Client: The target is a resolvase-like protein from Streptomycetaceae: MPKNSTAIYLRCYPEDRWEMMSHRHALEGLADRCGLARPILYLDNGTRSTERAPRLEHLLADIAAGWVDTVLIPGTWVFALCPAAARTTAARIRTTGAHLIEMTSPRATLQAA

The starting minibinder is: SEKELQEVIGLLKAKVKEVGVEKVTAELLNEVIEKAVESGKDAEEIASDAFHAVTEEVRKERAAQ

Modelled complex:
């Protein structure tokens, strides 16, 4: 099992490459500061809330397969428009044993390993 | 751009070793890489797209067992 595969998941709707790249770069920096492996990007840019999110589905499958053990996101809102659905997805990820790390203040995230 | 492509190849090789690659063809990987390059993706995006192609093929193989 590849123990150090780290994922970044981002979703933007409407499509917004500026916002997506801004969040990506912040999370890449977080991963580096925490000593995590170079992240694999799972990006759903422009995916509507009424459509399947193909990279999210792929991420969840890779986690279930044991290939991704750490997931970096700016907040759980990336998973779904509905907050309850977003929290359900976050809980599913944590239940697998994977680490789900939300972007927070630098003090809180610097201790993550 | 040749330097960027070599970096992508290196990143891909490292990631593919982590998941086992014997079921993924060079033709599939080349097509994924070419499409990502044509879309203007950077090296990390290209490596990630290639990783997704690998993991999807491995999962398909496992599901067929």
């Amino acid at each position: 099992m590849p123990k150090n595969s780290t994922a970044i998941y981002l979703r933007c709707y409407p499509e917004d490459r500026w916002e997506m790249m801004s969040h990506r770069h912040a999370l890449e920096g977080l991963a580096d500061r925490c000593g995590l492996a170079r992240p694999i990007l799972y990006l759903d840019n422009g995916t509507r809330s009424t459509e399947r999110a193909p990279r999210l589905e792929h991420l969840l499958a890779d986690i279930a397969a044991g290939w991704v053990d750490t997931v970096l996101i700016p907040g759980t809102w990336v998973f779904a428009l509905c907050p309850a659905a977003a929290r359900t997805t976050a809980a599913r990820i944590r239940t697998t044993g994977a680490h789900l790390i939300e972007m927070t203040s630098p003090r809180a995230t610097l201790q993550a390993a | 751009s040749e330097k960027e492509l070599q970096e992508v190849i290196g990143l891909l090789k490292a990631k593919v070793k982590e998941v086992g690659v014997e079921k993924v063809t060079a033709e599939l990987l080349n097509e994924v890489i070419e499409k990502a390059v044509e879309s203007g993706k950077d090296a990390e995006e290209i490596a990630s797209d290639a990783f997704h192609a690998v993991t999807e093929e491995v999962r398909k193989e496992r599901a067929a067992q």

Consultant: Every structure and binding effect discussed here is computed rather than measured.

Client: What happens with phenylalanine in place of the binder's His52?

Consultant: Predicted affinity falls sharply. His52, on the binder's third helix, hydrogen-bonds to the backbone of target Leu41 and nestles against Tyr42, Arg55 and His58. This candidate has no reliable modelled placement. Phenylalanine keeps a ring, but its side chain cannot hydrogen-bond, which may be what costs it.

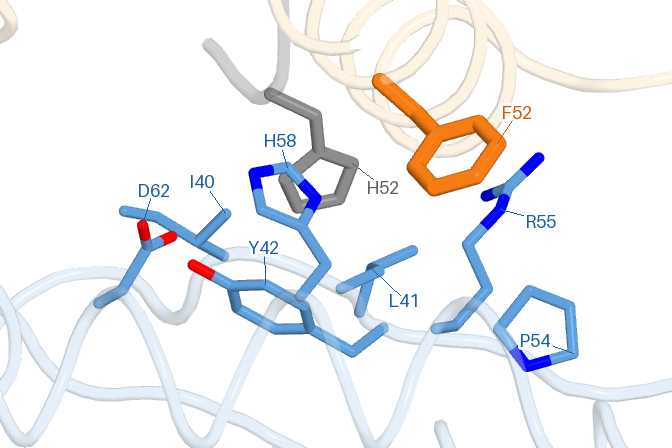
Phenylalanine in place of His52, with the old side chain gray, the new one orange, and target residues including Leu41, Tyr42 and His58 blue. Throughout, dashed lines are the polar contacts of just the one model drawn; a bond that most other predictions lack is treated as absent in the text.

Client: What about methionine in place of Val19, glutamate in place of Asp42, leucine in place of Glu44 and tyrosine in place of Thr55?

Consultant: That is expected to be a much weaker binder. In the current lead, Asp42 and Glu44 form salt bridges with target Arg24 and Arg38, while Val19 and Thr55 touch target Trp67. Thr55 also hydrogen-bonds to target His58 and Asp62. Lost charge or tyrosine's bulk could be responsible, but the new contacts are uncertain.

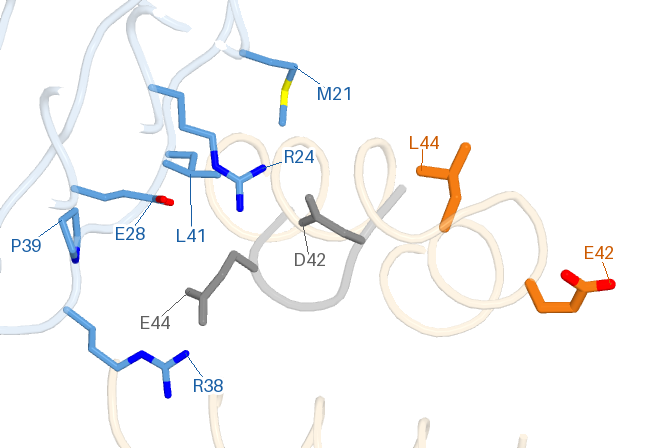
Leucine in place of Glu44 and glutamate in place of Asp42, overlaid on the earlier pose near target Arg24 and Arg38.

Client: And aspartate in place of Glu7?

Consultant: Predicted affinity is about unchanged, so the current lead stays. Glu7, on the first helix, pairs with target Arg38, whereas the shorter aspartate makes no lasting contact. That salt bridge appears dispensable.

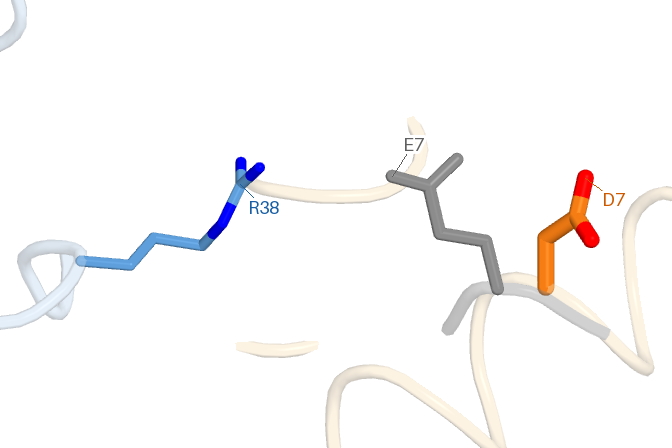
Aspartate in place of Glu7, with target Arg38.

Client: How does lysine in place of Ser48 fare?

Consultant: It is far less likely to bind, by the model. Ser48, on the third helix, lies against target Leu41 and hydrogen-bonds to its backbone. Lysine yields no dependable complex, perhaps because so close an approach leaves little room for a long, charged side chain.

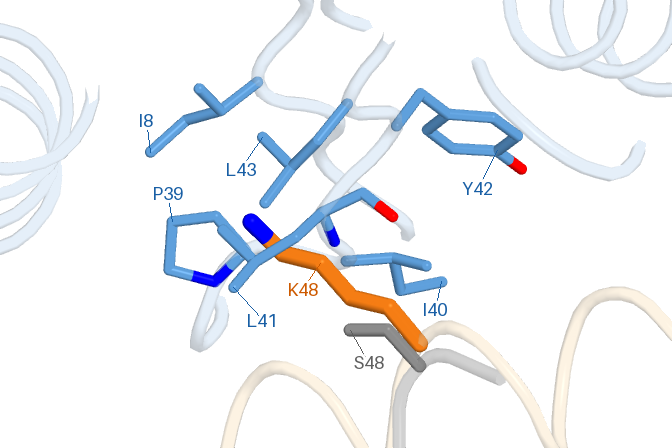
Lysine in place of Ser48, overlaid on the earlier pose near target Ile40, Leu41 and Tyr42.

Client: What does lysine in place of Glu44 do?

Consultant: Predicted affinity decreases greatly. The glutamate, also on the third helix, forms a salt bridge with target Arg38. Reversing its charge plausibly turns attraction into repulsion, though the model cannot settle where this candidate sits.

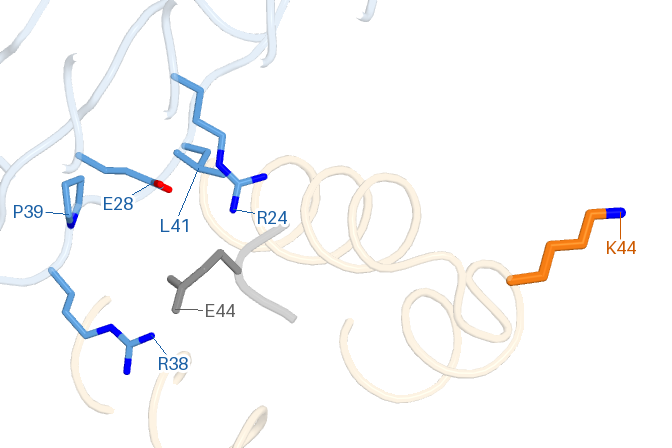
Lysine in place of Glu44, overlaid on the earlier pose near target Arg24, Glu28 and Arg38.

Client: And glutamine in place of the binder's Arg62?

Consultant: This candidate is expected to be a weaker binder. The arginine, late in the third helix, rests against target Trp67; glutamine loses that contact and the binder shifts. Its Val19 and Arg59 also leave Trp67, and its Asp49 parts from target Arg55. New contacts, including binder Glu44 with target Arg24, apparently do not compensate. The long arginine may help hold this end in position.

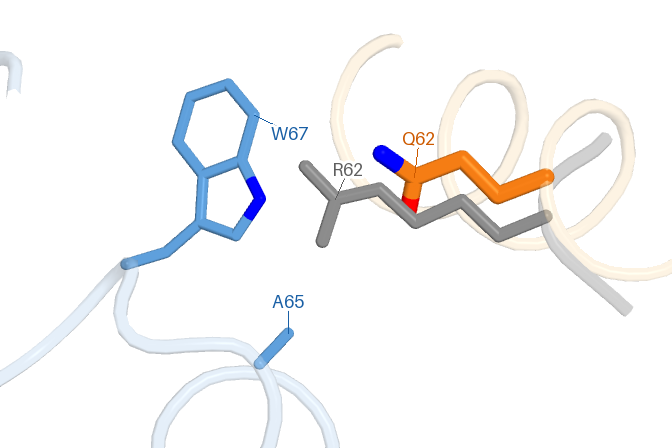
Glutamine in place of Arg62, with target Ala65 and Trp67.

Client: Consider threonine in place of Glu18, serine in place of Glu44, leucine in place of Ser48 and phenylalanine in place of Arg62.

Consultant: Predicted affinity falls a long way. The edits replace the side chains that meet target Ser5, Arg38, Leu41 and Trp67, respectively, and no trustworthy arrangement emerges. Binder positions 44, 48 and 62 are each sensitive to other single edits, so several losses may contribute.

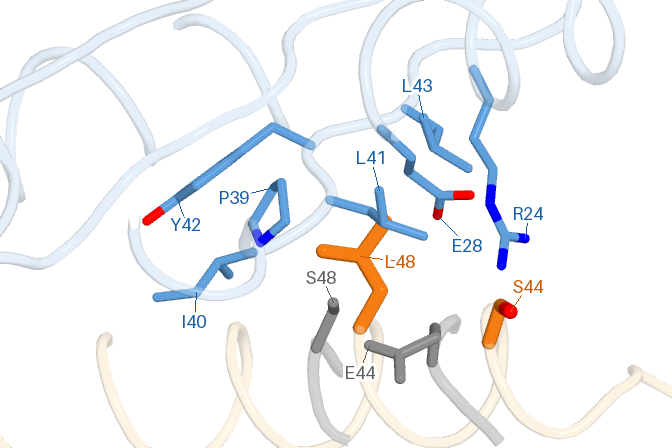
Serine in place of Glu44 and leucine in place of Ser48, overlaid on the earlier pose near target Arg24 and Leu41.

Client: What about tyrosine in place of Phe51?

Consultant: By the model, it is much less likely to bind. Phe51, on the third helix, covers target Ile40. Tyrosine keeps that contact, reaches target Met1 and hydrogen-bonds to target Asp62. However, binder Thr55 loses its own bond to Asp62, His52 loses one to target His58, and Arg59 leaves target Trp67. The added hydroxyl may disturb its neighbours more than it helps.

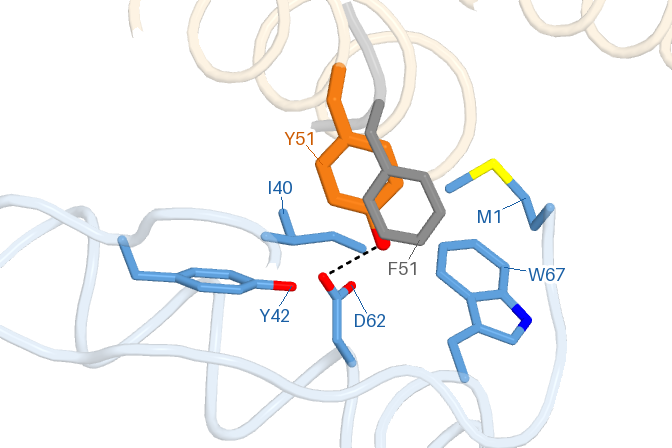
Tyrosine in place of Phe51, with target Met1, Ile40 and Asp62.

Client: Suppose there is lysine in place of Val19, aspartate in place of Glu45, tyrosine in place of Phe51 and phenylalanine in place of His52.

Consultant: Predicted affinity decreases. The binder shifts, with Lys19 off target Trp67 and Asp45 off target Arg17. Both rings still meet the target, but binder positions 48 and 52 no longer hydrogen-bond to its Leu41 backbone. The loss is milder than with either ring edit alone, which the contacts do not explain.

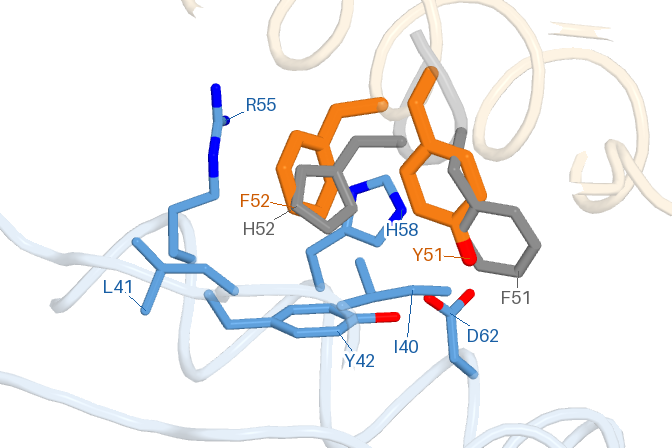
Phenylalanine in place of His52 and tyrosine in place of Phe51, with target Ile40, Tyr42 and His58.

Client: How about isoleucine in place of Leu11, phenylalanine in place of His52, lysine in place of Glu56 and glutamine in place of Arg62?

Consultant: A much weaker binder is expected. In the current lead, Leu11 leans on target Arg38 and Glu56 grazes target His58; the candidate's contacts cannot be assigned. The other two edits each hurt alone, so this says little about positions 11 and 56.

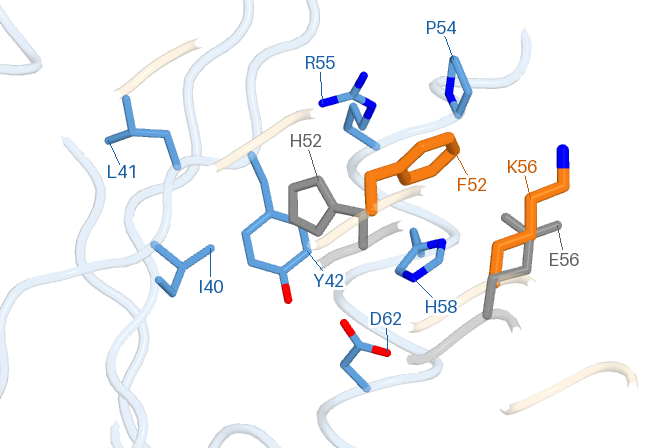
Phenylalanine in place of His52 and lysine in place of Glu56, with target Tyr42, Arg55 and His58.

Client: And lysine in place of Glu7, alanine in place of Glu18, arginine in place of Glu56 and glutamine in place of Arg59?

Consultant: Predicted affinity falls steeply. Binder Arg59 forms a salt bridge with target Asp62 and touches His58, Ala61 and Trp67. Glutamine cannot supply that charge, and the new positive residues could be repelled by target arginines. With no convincing placement, the causes remain unresolved.

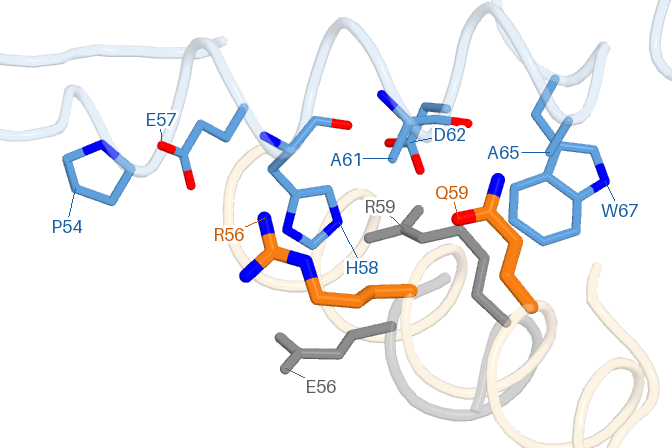
Glutamine in place of Arg59 and arginine in place of Glu56, overlaid on the earlier pose near target His58, Asp62 and Trp67.

Client: What does aspartate in place of Glu18 do?

Consultant: Predicted affinity rises, and this candidate becomes the current lead. Glu18, on the first helix, hydrogen-bonds to target Ser5, which the shorter aspartate only brushes. Binder Glu45 gains contact with target Met21, but it also does so with tyrosine alone at position 51, so the contacts offer no clear explanation.

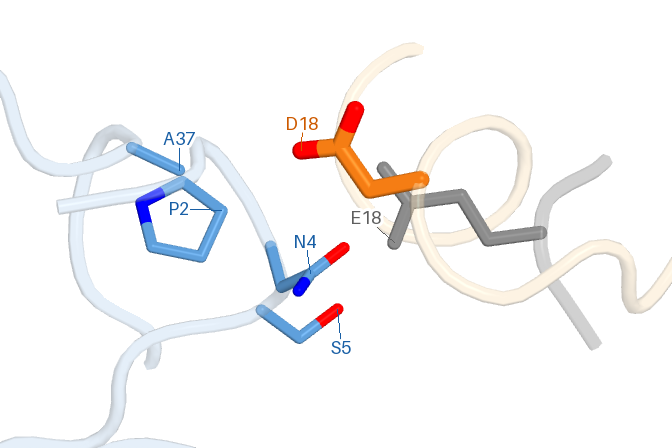
Aspartate in place of Glu18, with target Asn4, Ser5 and Ala37.

Client: Take valine in place of Leu11, serine in place of Asp18, lysine in place of Glu44 and asparagine in place of Asp49.

Consultant: That candidate is far less likely to bind, by the model. It gives up the acids that pair with target Arg38 and Arg55, and finds no dependable position. Lysine at binder position 44, already damaging alone, is the likeliest cause.

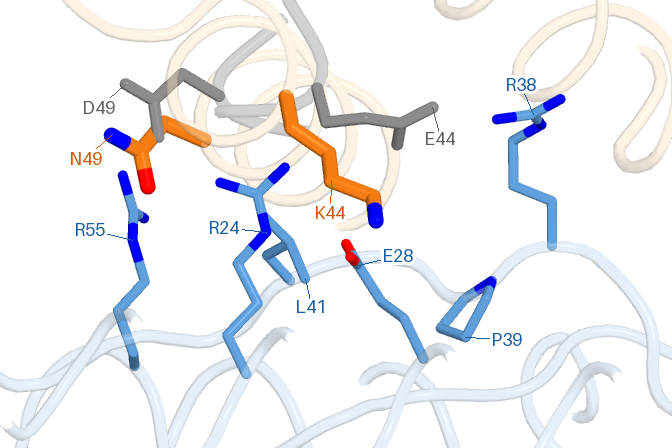
Lysine in place of Glu44 and asparagine in place of Asp49, overlaid on the earlier pose near target Arg24, Arg38 and Arg55.

Client: What about phenylalanine in place of Val19, tyrosine in place of Glu45, tryptophan in place of Glu56 and isoleucine in place of Arg62?

Consultant: There is a large decrease in predicted affinity. Target Arg17 loses its acidic partner, binder Glu45, and the side chains at binder positions 19 and 62 change shape beside target Trp67. The added rings might crowd the interface, though their placement is uncertain.

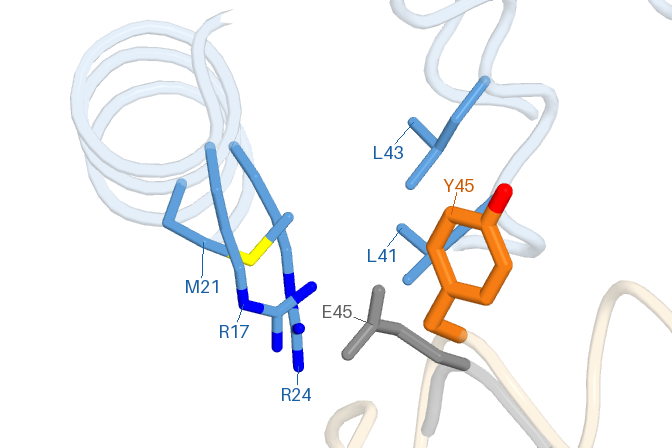
Tyrosine in place of Glu45, overlaid on the earlier pose near target Arg17 and Met21.

Client: And phenylalanine in place of Glu34?

Consultant: Predicted affinity holds about level, and the edit is not kept. Neither side chain at this second-helix position steadily touches the target, which probably explains the indifference.

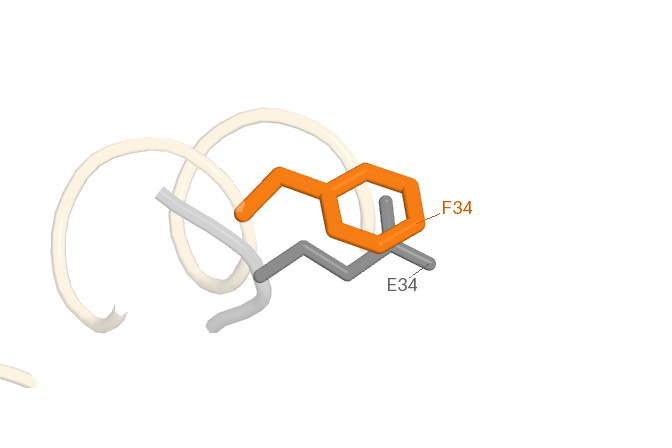
Phenylalanine in place of Glu34, with no target residue near enough to draw.

Client: Suppose there is asparagine in place of Leu11, lysine in place of Glu44, asparagine in place of Glu45 and glutamate in place of Arg59.

Consultant: It is expected to be a far weaker binder. The current lead's Glu44, Glu45 and Arg59 complement target Arg38, Arg17 and Asp62. These edits reverse or remove those charges, plausibly explaining why no reliable complex emerges.

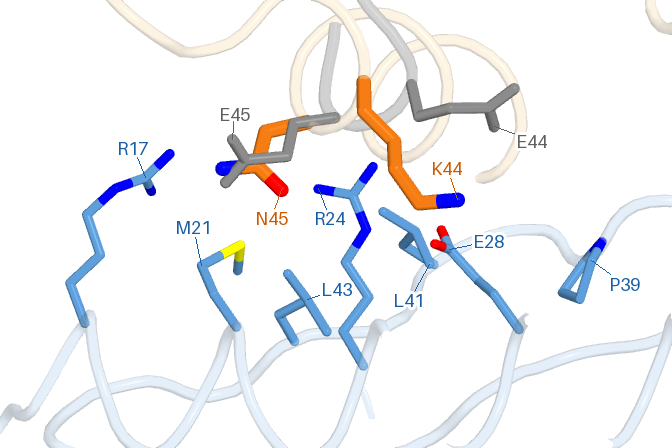
Lysine in place of Glu44 and asparagine in place of Glu45, overlaid on the earlier pose near target Arg17, Met21 and Arg24.

Client: How about isoleucine in place of Leu11, histidine in place of Lys15, alanine in place of Val19 and aspartate in place of Glu56?

Consultant: Predicted affinity increases greatly, making this the current lead. On the first helix, Ile11 still meets target Arg38 and Ala19 still meets target Trp67. His15 gives up lysine's hydrogen bond to the target's Pro39 backbone but lies against Arg38 as well as Ile40. On the third helix, Asp56 sits more fully against target His58.

Elsewhere, binder Asp18 gains a backbone-to-backbone hydrogen bond with target Asn4 and contact with Ala37, while the backbone of binder Gly40 bonds to target Arg17. Shorter side chains may allow a closer fit, but no single edit can take the credit.

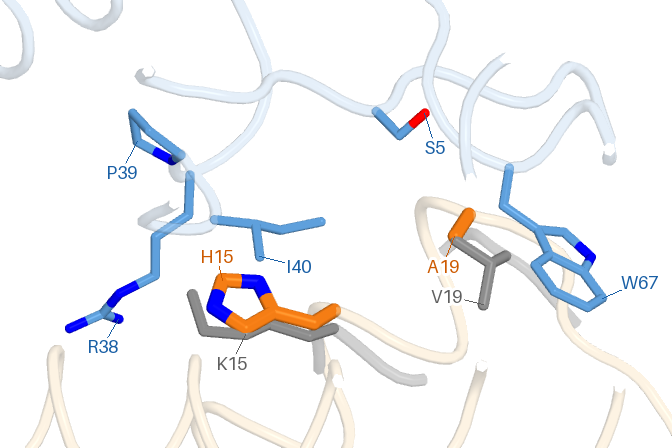
Histidine in place of Lys15 and alanine in place of Val19, with target Arg38, Ile40 and Trp67.

Client: What about arginine in place of Lys17, glutamate in place of Asp42, leucine in place of Glu45 and serine in place of Asp56?

Consultant: Predicted affinity falls sharply, so the current lead stands. Binder Lys17 has no lasting target contact, but Asp42, Glu45 and Asp56 meet target Arg24, Arg17 and His58. Leucine cannot keep glutamate's salt bridge, which is one possible cause; the new arrangement is too uncertain to say more.

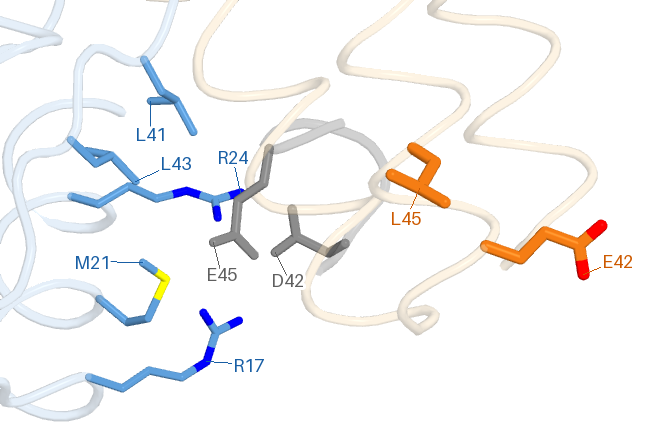
Leucine in place of Glu45 and glutamate in place of Asp42, overlaid on the earlier pose near target Arg17, Met21 and Arg24.

Client: Which design is best overall?

Consultant: The one carrying Ile11, His15, Asp18, Ala19 and Asp56, which is expected to be a much stronger binder than the start.

Its sequence is: SEKELQEVIGILKAHVKDAGVEKVTAELLNEVIEKAVESGKDAEEIASDAFHAVTDEVRKERAAQ

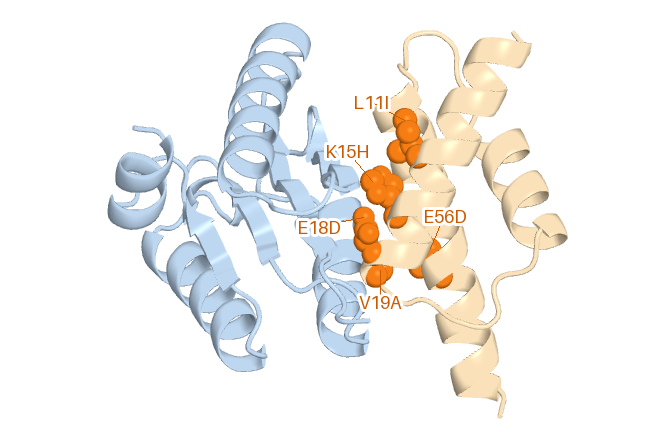
The whole final complex, with the target pale blue, the binder pale orange and side chains that differ from the start as orange spheres.

Client: What does this target want from a binder?

Consultant: The predictions favor an interface carried by the third helix. It has small, polar Ser48 and ring-bearing His52 hydrogen-bonding to the target's Leu41 backbone, nonpolar Phe51 on target Ile40, acidic Glu44 at target Arg38, and long Arg62 against target Trp67. Single edits support each of these.

With less certainty, because the edits come in groups, they favor acids at binder positions 42, 45 and 49 facing target arginines, and Thr55 and Arg59 facing target Asp62 and Trp67. They also prefer aspartate to glutamate at binder position 18, and Ile11, His15, Ala19 and Asp56 as a set. Binder positions 7 and 34 tolerate the single edits tried.

They argue against lysine at binder position 44 or 48, tyrosine at 51, phenylalanine at 52 and glutamine at 62, and more broadly against stripping negative charge from the third helix where it faces the target's arginines.